# A nanobody against a CBS-domain protein from Rhodococcus rhodochrous

The target was a putative signal-transduction protein from Rhodococcus rhodochrous containing cAMP-binding and CBS domains, and the sequence used may cover only part of it. The site centred on a helix presenting D89, I92, V93, Q95, A96 and H97, bordered by loops carrying R77, V79, C80, I81, Q82, D84, A85 and K98. All structures and changes in binding described here came from computation, not experiment.

Target sequence: MSRACEIMHAKATCIDEHDTLRTAAQKMRQSGIQALPVCDDNGYLRGVITDRDIVINGIAAQLDPATTTVGELTDDRPVCIQADAEVEDALIVMQAHKIRHLPVVDDRRVVGIISEADLAHHLPKHMFLDFMKTMSLRQTLLE

Starting nanobody, 113 residues: QVQLQESGGGLVQPGGSLRLSCAASGTDLEYNVVGWYRQAPGKERELVASILDESSIHYAESVEGRFTISRDNVKNTLYLQMNSLKPEDTAMYYCRDVEELSWGQGTQVTVSS

Predicted complex (target, then binder):
């Protein structure tokens, strides 16, 4: 089975925690991606910001995307995985934490991000369906 | 530096029980996905059970109903209670902090008549 660094989107660069939600949304649009790793002033992983976070926690909360920073919406406890971890480990972590985007790091610095699409392309179908079933249970509770 | 030390393995008859322990230092097991893996001779290492919290516990199908994973956050120790042991459970068992990529040294479990 492949390693995290072999399936990730390797060109995902950090967005600065001081950048605005608008800037984050523009980067997501330009790159066709749904999530960005967020970095602190030292360049280390701070967390993840998703398009859903911007809509639900930003816009729906009536925050101004032109002035609200990514750091204001980012949880302080980042969940990530090492680049040399096996893909099965990424699956375990994403299922346990119920997250759909997992930053991949090397020595605390971001080297990429794993999405559901990456899992769908690289996991055996049975494993991916089990992952989606777990994540879908979370979605059902929200309805 | 994360250190994990397994204990509690041994030789047991089919149908018997063992309790594995994993003492951790350098990390708080409470906040990370942690679990037990095993590797039988000639086979790949496989996940046996994992835990993040009470709402996020997973078991391999082959051990569900027989094994119970738990954690003592005060002692920073992970446990695996193994009941109704079968010869197929014979393996080296490893404690792991999946989020820190840390492994223990392993403890041997042998189930034989």

Residues are numbered sequentially along each chain, not by an antibody scheme. In the starting model, the nanobody's CDR1 rested on the target's R77 and A96, and CDR2 covered A96 and H97. CDR3 ran from Q82 to H97, while framework residues Y37 and L47 met the target's D89 and I92. Every swap was in the nanobody, and each candidate was built from and compared with the template, the best design up to that point.

## The CDR3 edge and CDR1

The first candidate carried L101G in CDR3, and the modelled interface improved. Leucine had lain against the target's Q82 and A85, whereas glycine made no lasting contact. A gain from removing a side chain suggests that the bulky, greasy leucine sat awkwardly beside this largely polar loop. This candidate became the template.

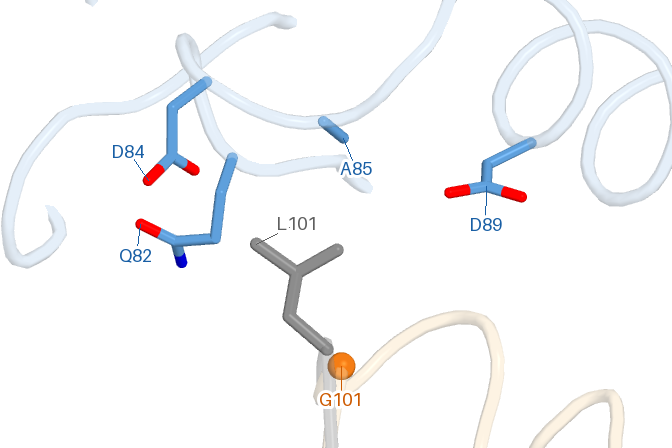
L101G beside target residues Q82, D84, A85 and D89, with the old side chain in gray, the new one in orange and the target's residues in blue. Dashes in these pictures mark polar contacts in a single prediction; only those that persist from model to model count as bonds in the text.

Y31G with V33R, both in CDR1, was expected to reduce affinity sharply. Y31 had leaned on the target's R77 and V33 on A96. The nanobody now adopted a different pose, with G31 grazing the target's T13 and R33 forming salt bridges to D16 and D19. These new charge pairs evidently did not make up for leaving the original arrangement, and the template was kept.

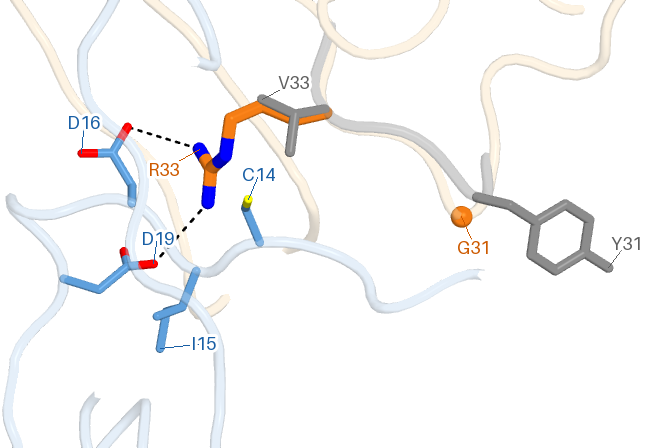
V33R and Y31G near target residues C14, I15, D16 and D19, with the old binder laid onto the new pose.

## CDR2, CDR3 and the face of the helix

With L52R, S56V and V98Y, the modelled interface deteriorated severely. In the template, L52 covered the target's A96 and H97, S56 hydrogen-bonded to the backbone of A96, and V98 lay against D89. Valine cannot make that side-chain bond, and the other two replacements may have crowded the helix. The candidate could not be placed reliably, however, so these remain guesses.

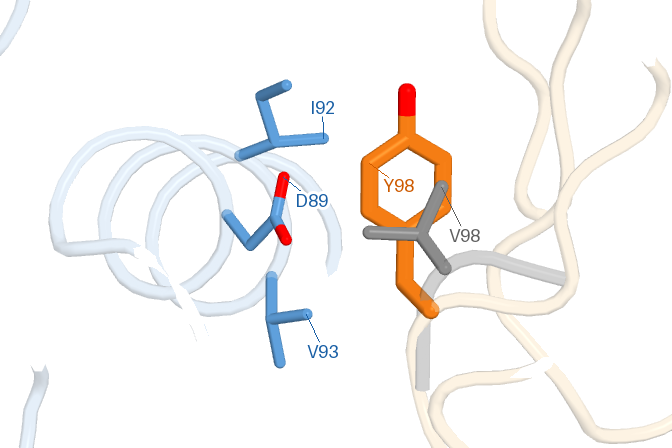
V98Y with target residues D89, I92 and V93.

Three CDR2 swaps, L52I, S55T and S56D, also brought a large drop in predicted affinity, and again the pose was too uncertain to read. S55 had made no stable contact, but L52 and S56 had both met the target's A96. Aspartate cannot normally donate a hydrogen bond as serine does, which is one possible cost among the three changes.

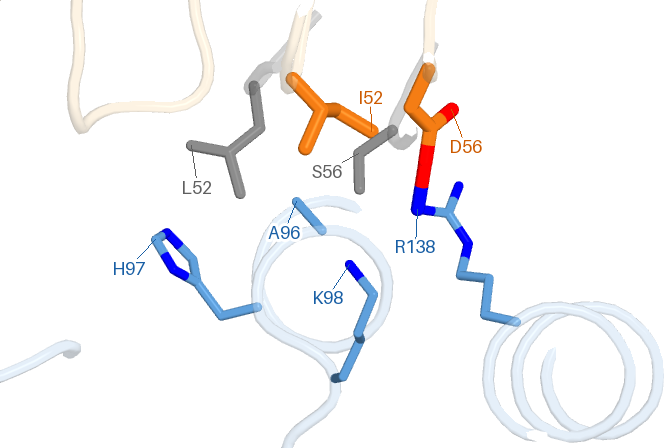
S56D and L52I with target residues A96, H97, K98 and R138.

The combination of S55D, R96K and V98K made the modelled interface much worse. The nanobody's K96 kept the salt bridge that arginine had made with the target's D89, and its K98 added another while reaching I92. D55 only brushed the target's R138, and the nanobody's V33 slid from A96 to V93. Two lysines close together may have been costly to bury, and the extra salt bridge did not rescue the candidate.

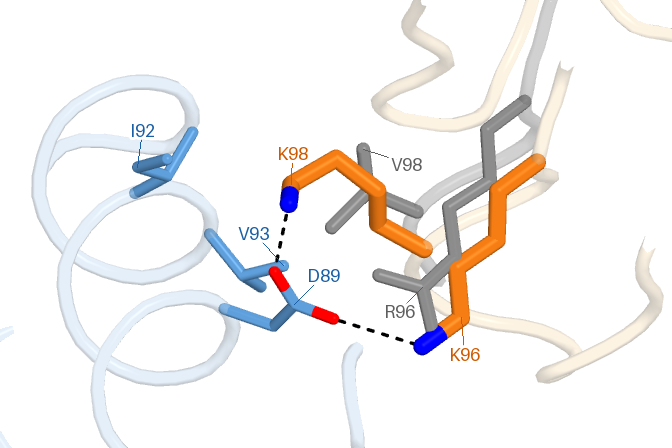
V98K and R96K with target residues D89, I92 and V93.

Predicted affinity fell steeply for S56N, E99Y and E100S. N56 hydrogen-bonded to the target's K98 instead of the A96 backbone. Y99 retained glutamate's contact with V93 and a hydrogen bond to H97, but no longer nestled against that histidine. Position 100 stayed clear of the target, while the nanobody's H58 gained contacts with Q95 and D130. The loosened hold on A96 and H97 may have outweighed those additions. The template was still the L101G design.

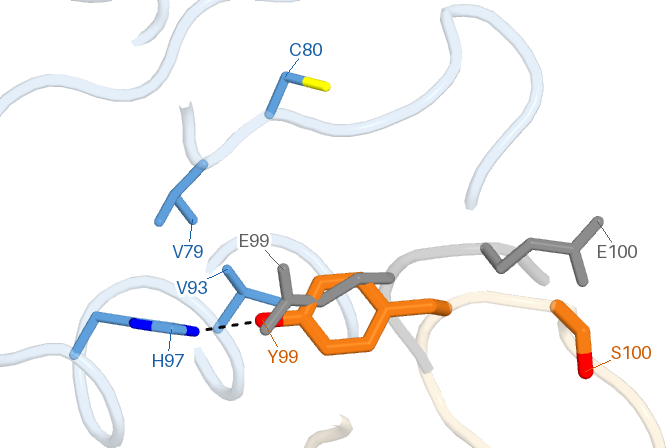
E99Y and E100S with target residues V79, C80, V93 and H97.

## Around the target's R77, A96 and Q82

Y31K and V33P together were expected to reduce affinity greatly, and gave no trustworthy pose. Lysine would bring a positive charge to where tyrosine had met the target's R77. Proline, replacing the valine that touched A96, removes a backbone NH and could distort the strand leaving CDR1. Either might have been responsible.

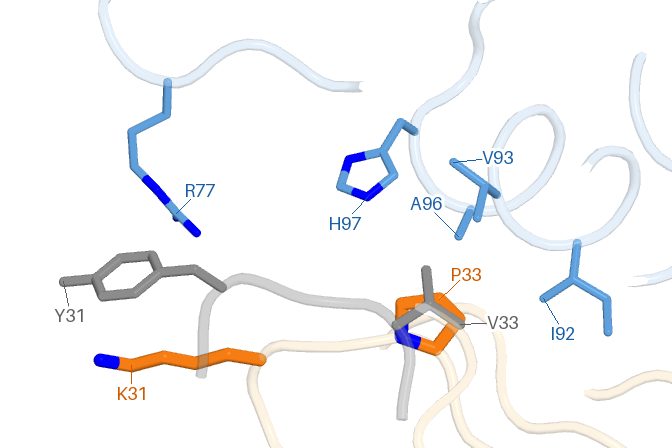
V33P and Y31K with target residues R77, I92, V93, A96 and H97.

The next candidate paired Y31F with L52I, and the modelled interface deteriorated badly. F31 still lay on the target's R77, and I52 still met A96 and H97, although the nanobody's S56 no longer fitted against A96. Isoleucine branches closer to the backbone than leucine and may have nudged CDR2 aside, but so small a change in contacts hardly explains the size of the loss.

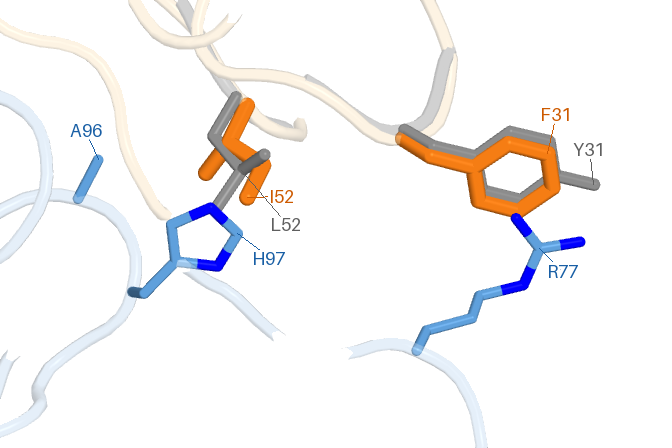
L52I and Y31F with target residues R77, A96 and H97.

G101N alone left predicted affinity essentially unchanged. Like glycine, the asparagine found no steady partner, and the nanobody's V33 lost touch with the target's A96. Position 101 thus tolerated a modest polar side chain, but the template kept its glycine.

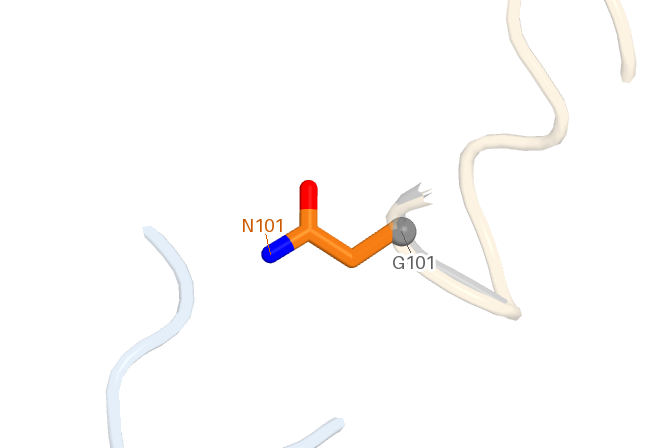
G101N, with no target residue close enough to be drawn.

Y31M with S50Y made little difference to the modelled interface. Methionine took over tyrosine's contact with the target's R77, so a ring was apparently not essential there. Where S50 had only skimmed I92, Y50 lay across I92 and A96, but the nanobody's L47 lost its own contact with I92. One hydrophobic contact may simply have replaced another, and neither swap was retained.

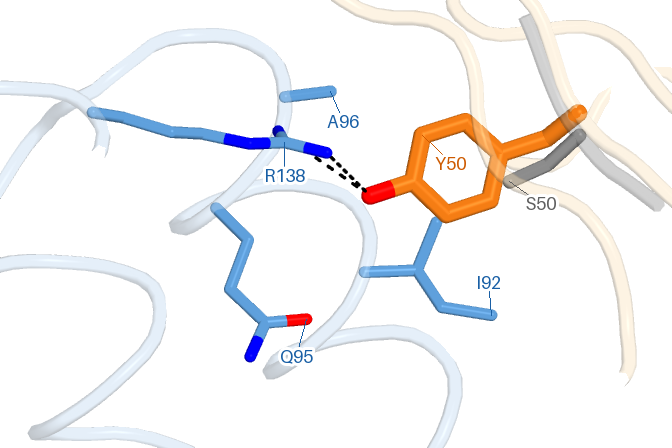
S50Y with target residues I92, Q95, A96 and R138.

A large reduction in affinity was predicted for L52I, S55V and R96K. I52 preserved the contacts with the target's A96 and H97, K96 preserved the salt bridge to D89, and V55 remained unengaged. The visible damage was at the nanobody's S56, which lost both its hydrogen bond and its close fit to A96. This was the second interpretable model in which L52I accompanied a disturbance at S56. The candidate was dropped.

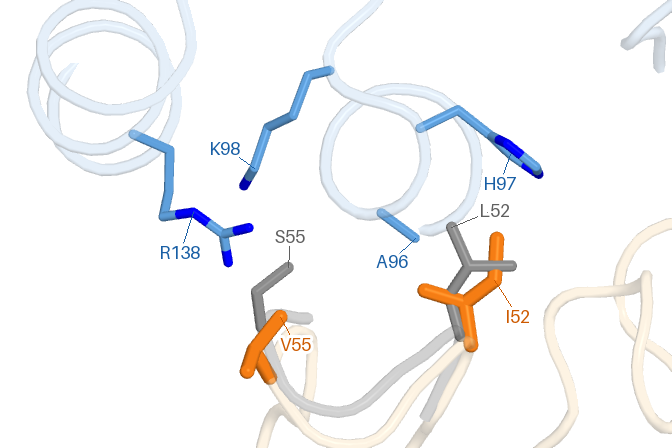
L52I and S55V with target residues A96, H97, K98 and R138.

## The loops flanking the helix

S55E, V98I and G101N were together expected to enhance affinity. E55 came just within reach of the target's K98, and I98 kept valine's contact with D89. N101 now rested against Q82 and hydrogen-bonded to D84, a good chemical match for an amide, although the nanobody's L47 let go of I92. Since G101N alone had been neutral, the larger isoleucine may have helped position CDR3, but the contributions cannot be separated. All three swaps entered the template.

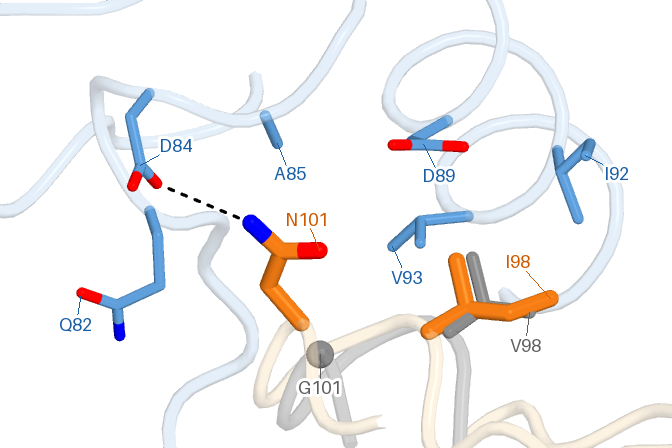
V98I and G101N with target residues Q82, D84, A85, D89, I92 and V93.

The modelled interface improved with S56Y and E100L. Tyrosine gave up serine's backbone hydrogen bond but spread over the target's Q95 as well as A96, and the nanobody's E55 now formed a salt bridge with the target's K98. L100, like the glutamate before it, made only glancing contact with Q82. The broader CDR2 contact could explain the gain, as could removing a negative charge near the target's acidic residues. Both swaps were carried forward.

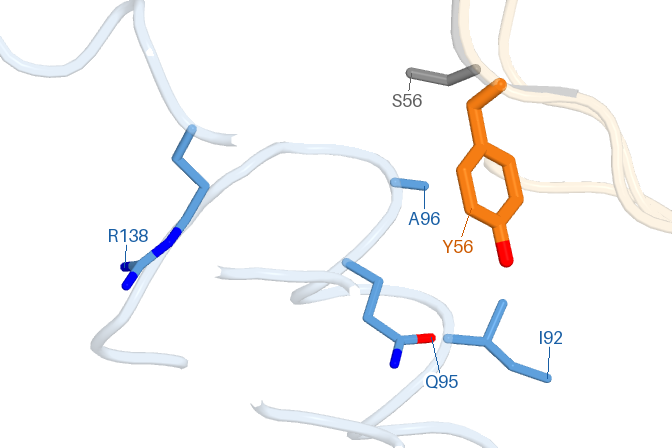
S56Y with target residues I92, Q95, A96 and R138.

H58K had no appreciable effect on predicted affinity. Neither histidine nor lysine held a contact with the target from this CDR2 position, so the added charge had no evident partner. The template kept H58.

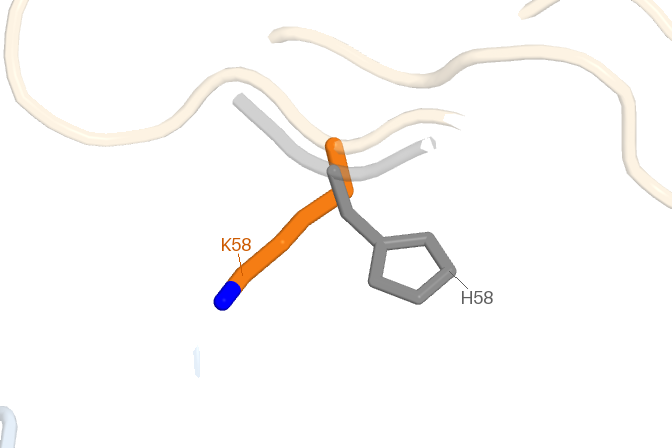
H58K, with no target residue close enough to be drawn.

After D28E in CDR1, the modelled interface was about as good as before. The longer glutamate formed a salt bridge with the target's R77, which aspartate had not reached. Exposed charge pairs often yield little because both partners are already well solvated, and that may have applied here. The swap was not adopted.

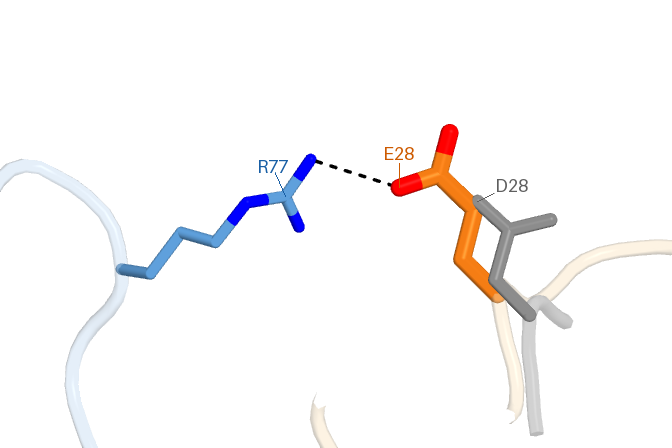
D28E with target residue R77.

## Around the target's A96 and H97

L52I combined with L100R was expected to reduce affinity substantially. I52 again met the target's A96 and H97, but R100 lacked leucine's faint contact with Q82, and the nanobody's N101 no longer lay against that glutamine. Arginine may have unsettled this stretch of CDR3, although L52I had also been present in three earlier candidates that fared very poorly.

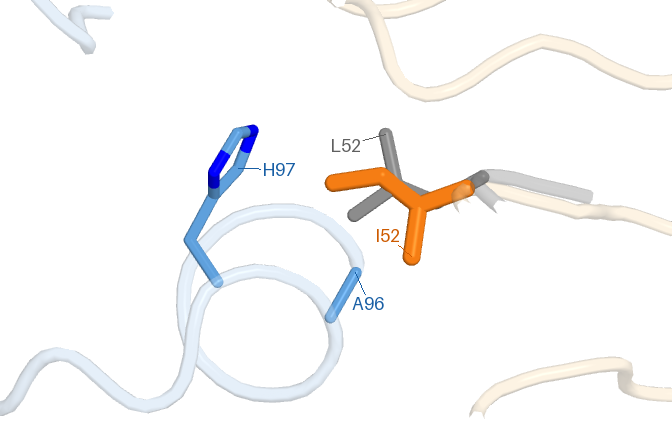
L52I with target residues A96 and H97.

Predicted affinity held roughly steady with D28E, N32H and Y56A. E28 again paired with the target's R77, and position 32 remained out of contact. A56 still touched the target's A96 but could not reach Q95. Unless the other swaps masked a loss, the tyrosine ring was dispensable, which cautions against giving it sole credit for the earlier gain. The template stayed as it was.

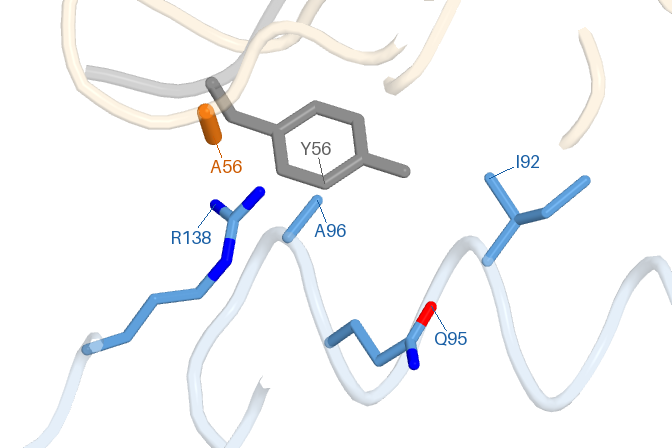
Y56A with target residues I92, Q95, A96 and R138.

The single swap E99F caused a severe deterioration of the modelled interface. Glutamate had lain along the target's V93 and H97 and hydrogen-bonded to the histidine. Phenylalanine, unable to make that bond, met C80 instead, and the nanobody's N101 lost its contacts with both Q82 and D84. E99 therefore seemed to help hold the rest of CDR3 in place, and the template retained it.

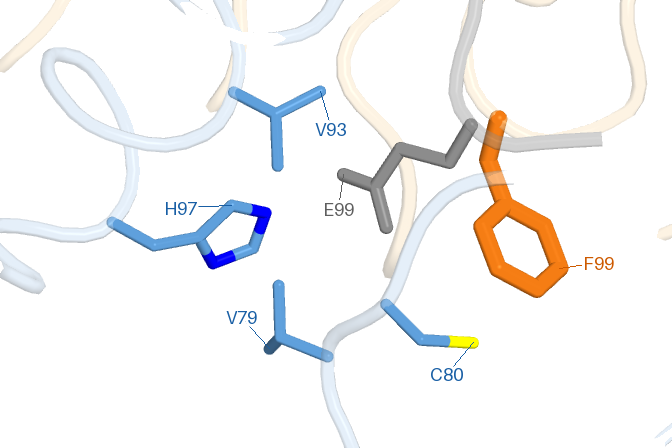
E99F with target residues V79, C80, V93 and H97.

## The complex and what the target favors

The best design overall was the template that emerged from S56Y and E100L. It differed from the start by S55E, S56Y, V98I, E100L and L101N, the last reached by way of glycine. Its modelled interface was far better than the original and was predicted with confidence.

Final nanobody: QVQLQESGGGLVQPGGSLRLSCAASGTDLEYNVVGWYRQAPGKERELVASILDEEYIHYAESVEGRFTISRDNVKNTLYLQMNSLKPEDTAMYYCRDIELNSWGQGTQVTVSS

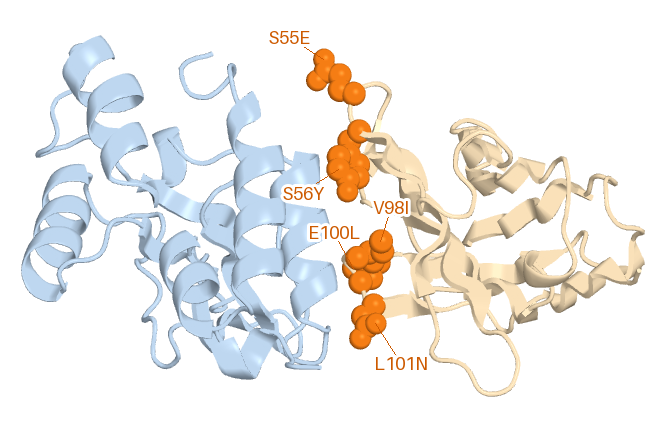
The whole final complex, with the target in pale blue, the nanobody in pale orange and the side chains that differ from the start as orange spheres.

The predictions favored compact hydrophobic cover over the target's helix: V33 on A96, L52 on A96 and H97, and I98 against D89 and I92. Polar partners surrounded this core, with the nanobody's R96 paired to the target's D89, E99 to H97, E55 to K98 and N101 to D84. Of these, E99 had the most direct support. Tyrosine or methionine served at position 31 against the target's R77, and tyrosine or alanine at position 56 against A96.

The predictions argued against leucine at 101 and aromatic residues at 99. Every candidate containing L52I, R96K, or arginine or proline at 33 also fared very poorly, although none of those swaps was tested alone. Extra salt bridges brought no automatic benefit, so the models favored preserving the fit around the target's A96 and H97 while matching the neighbouring loops with polar side chains.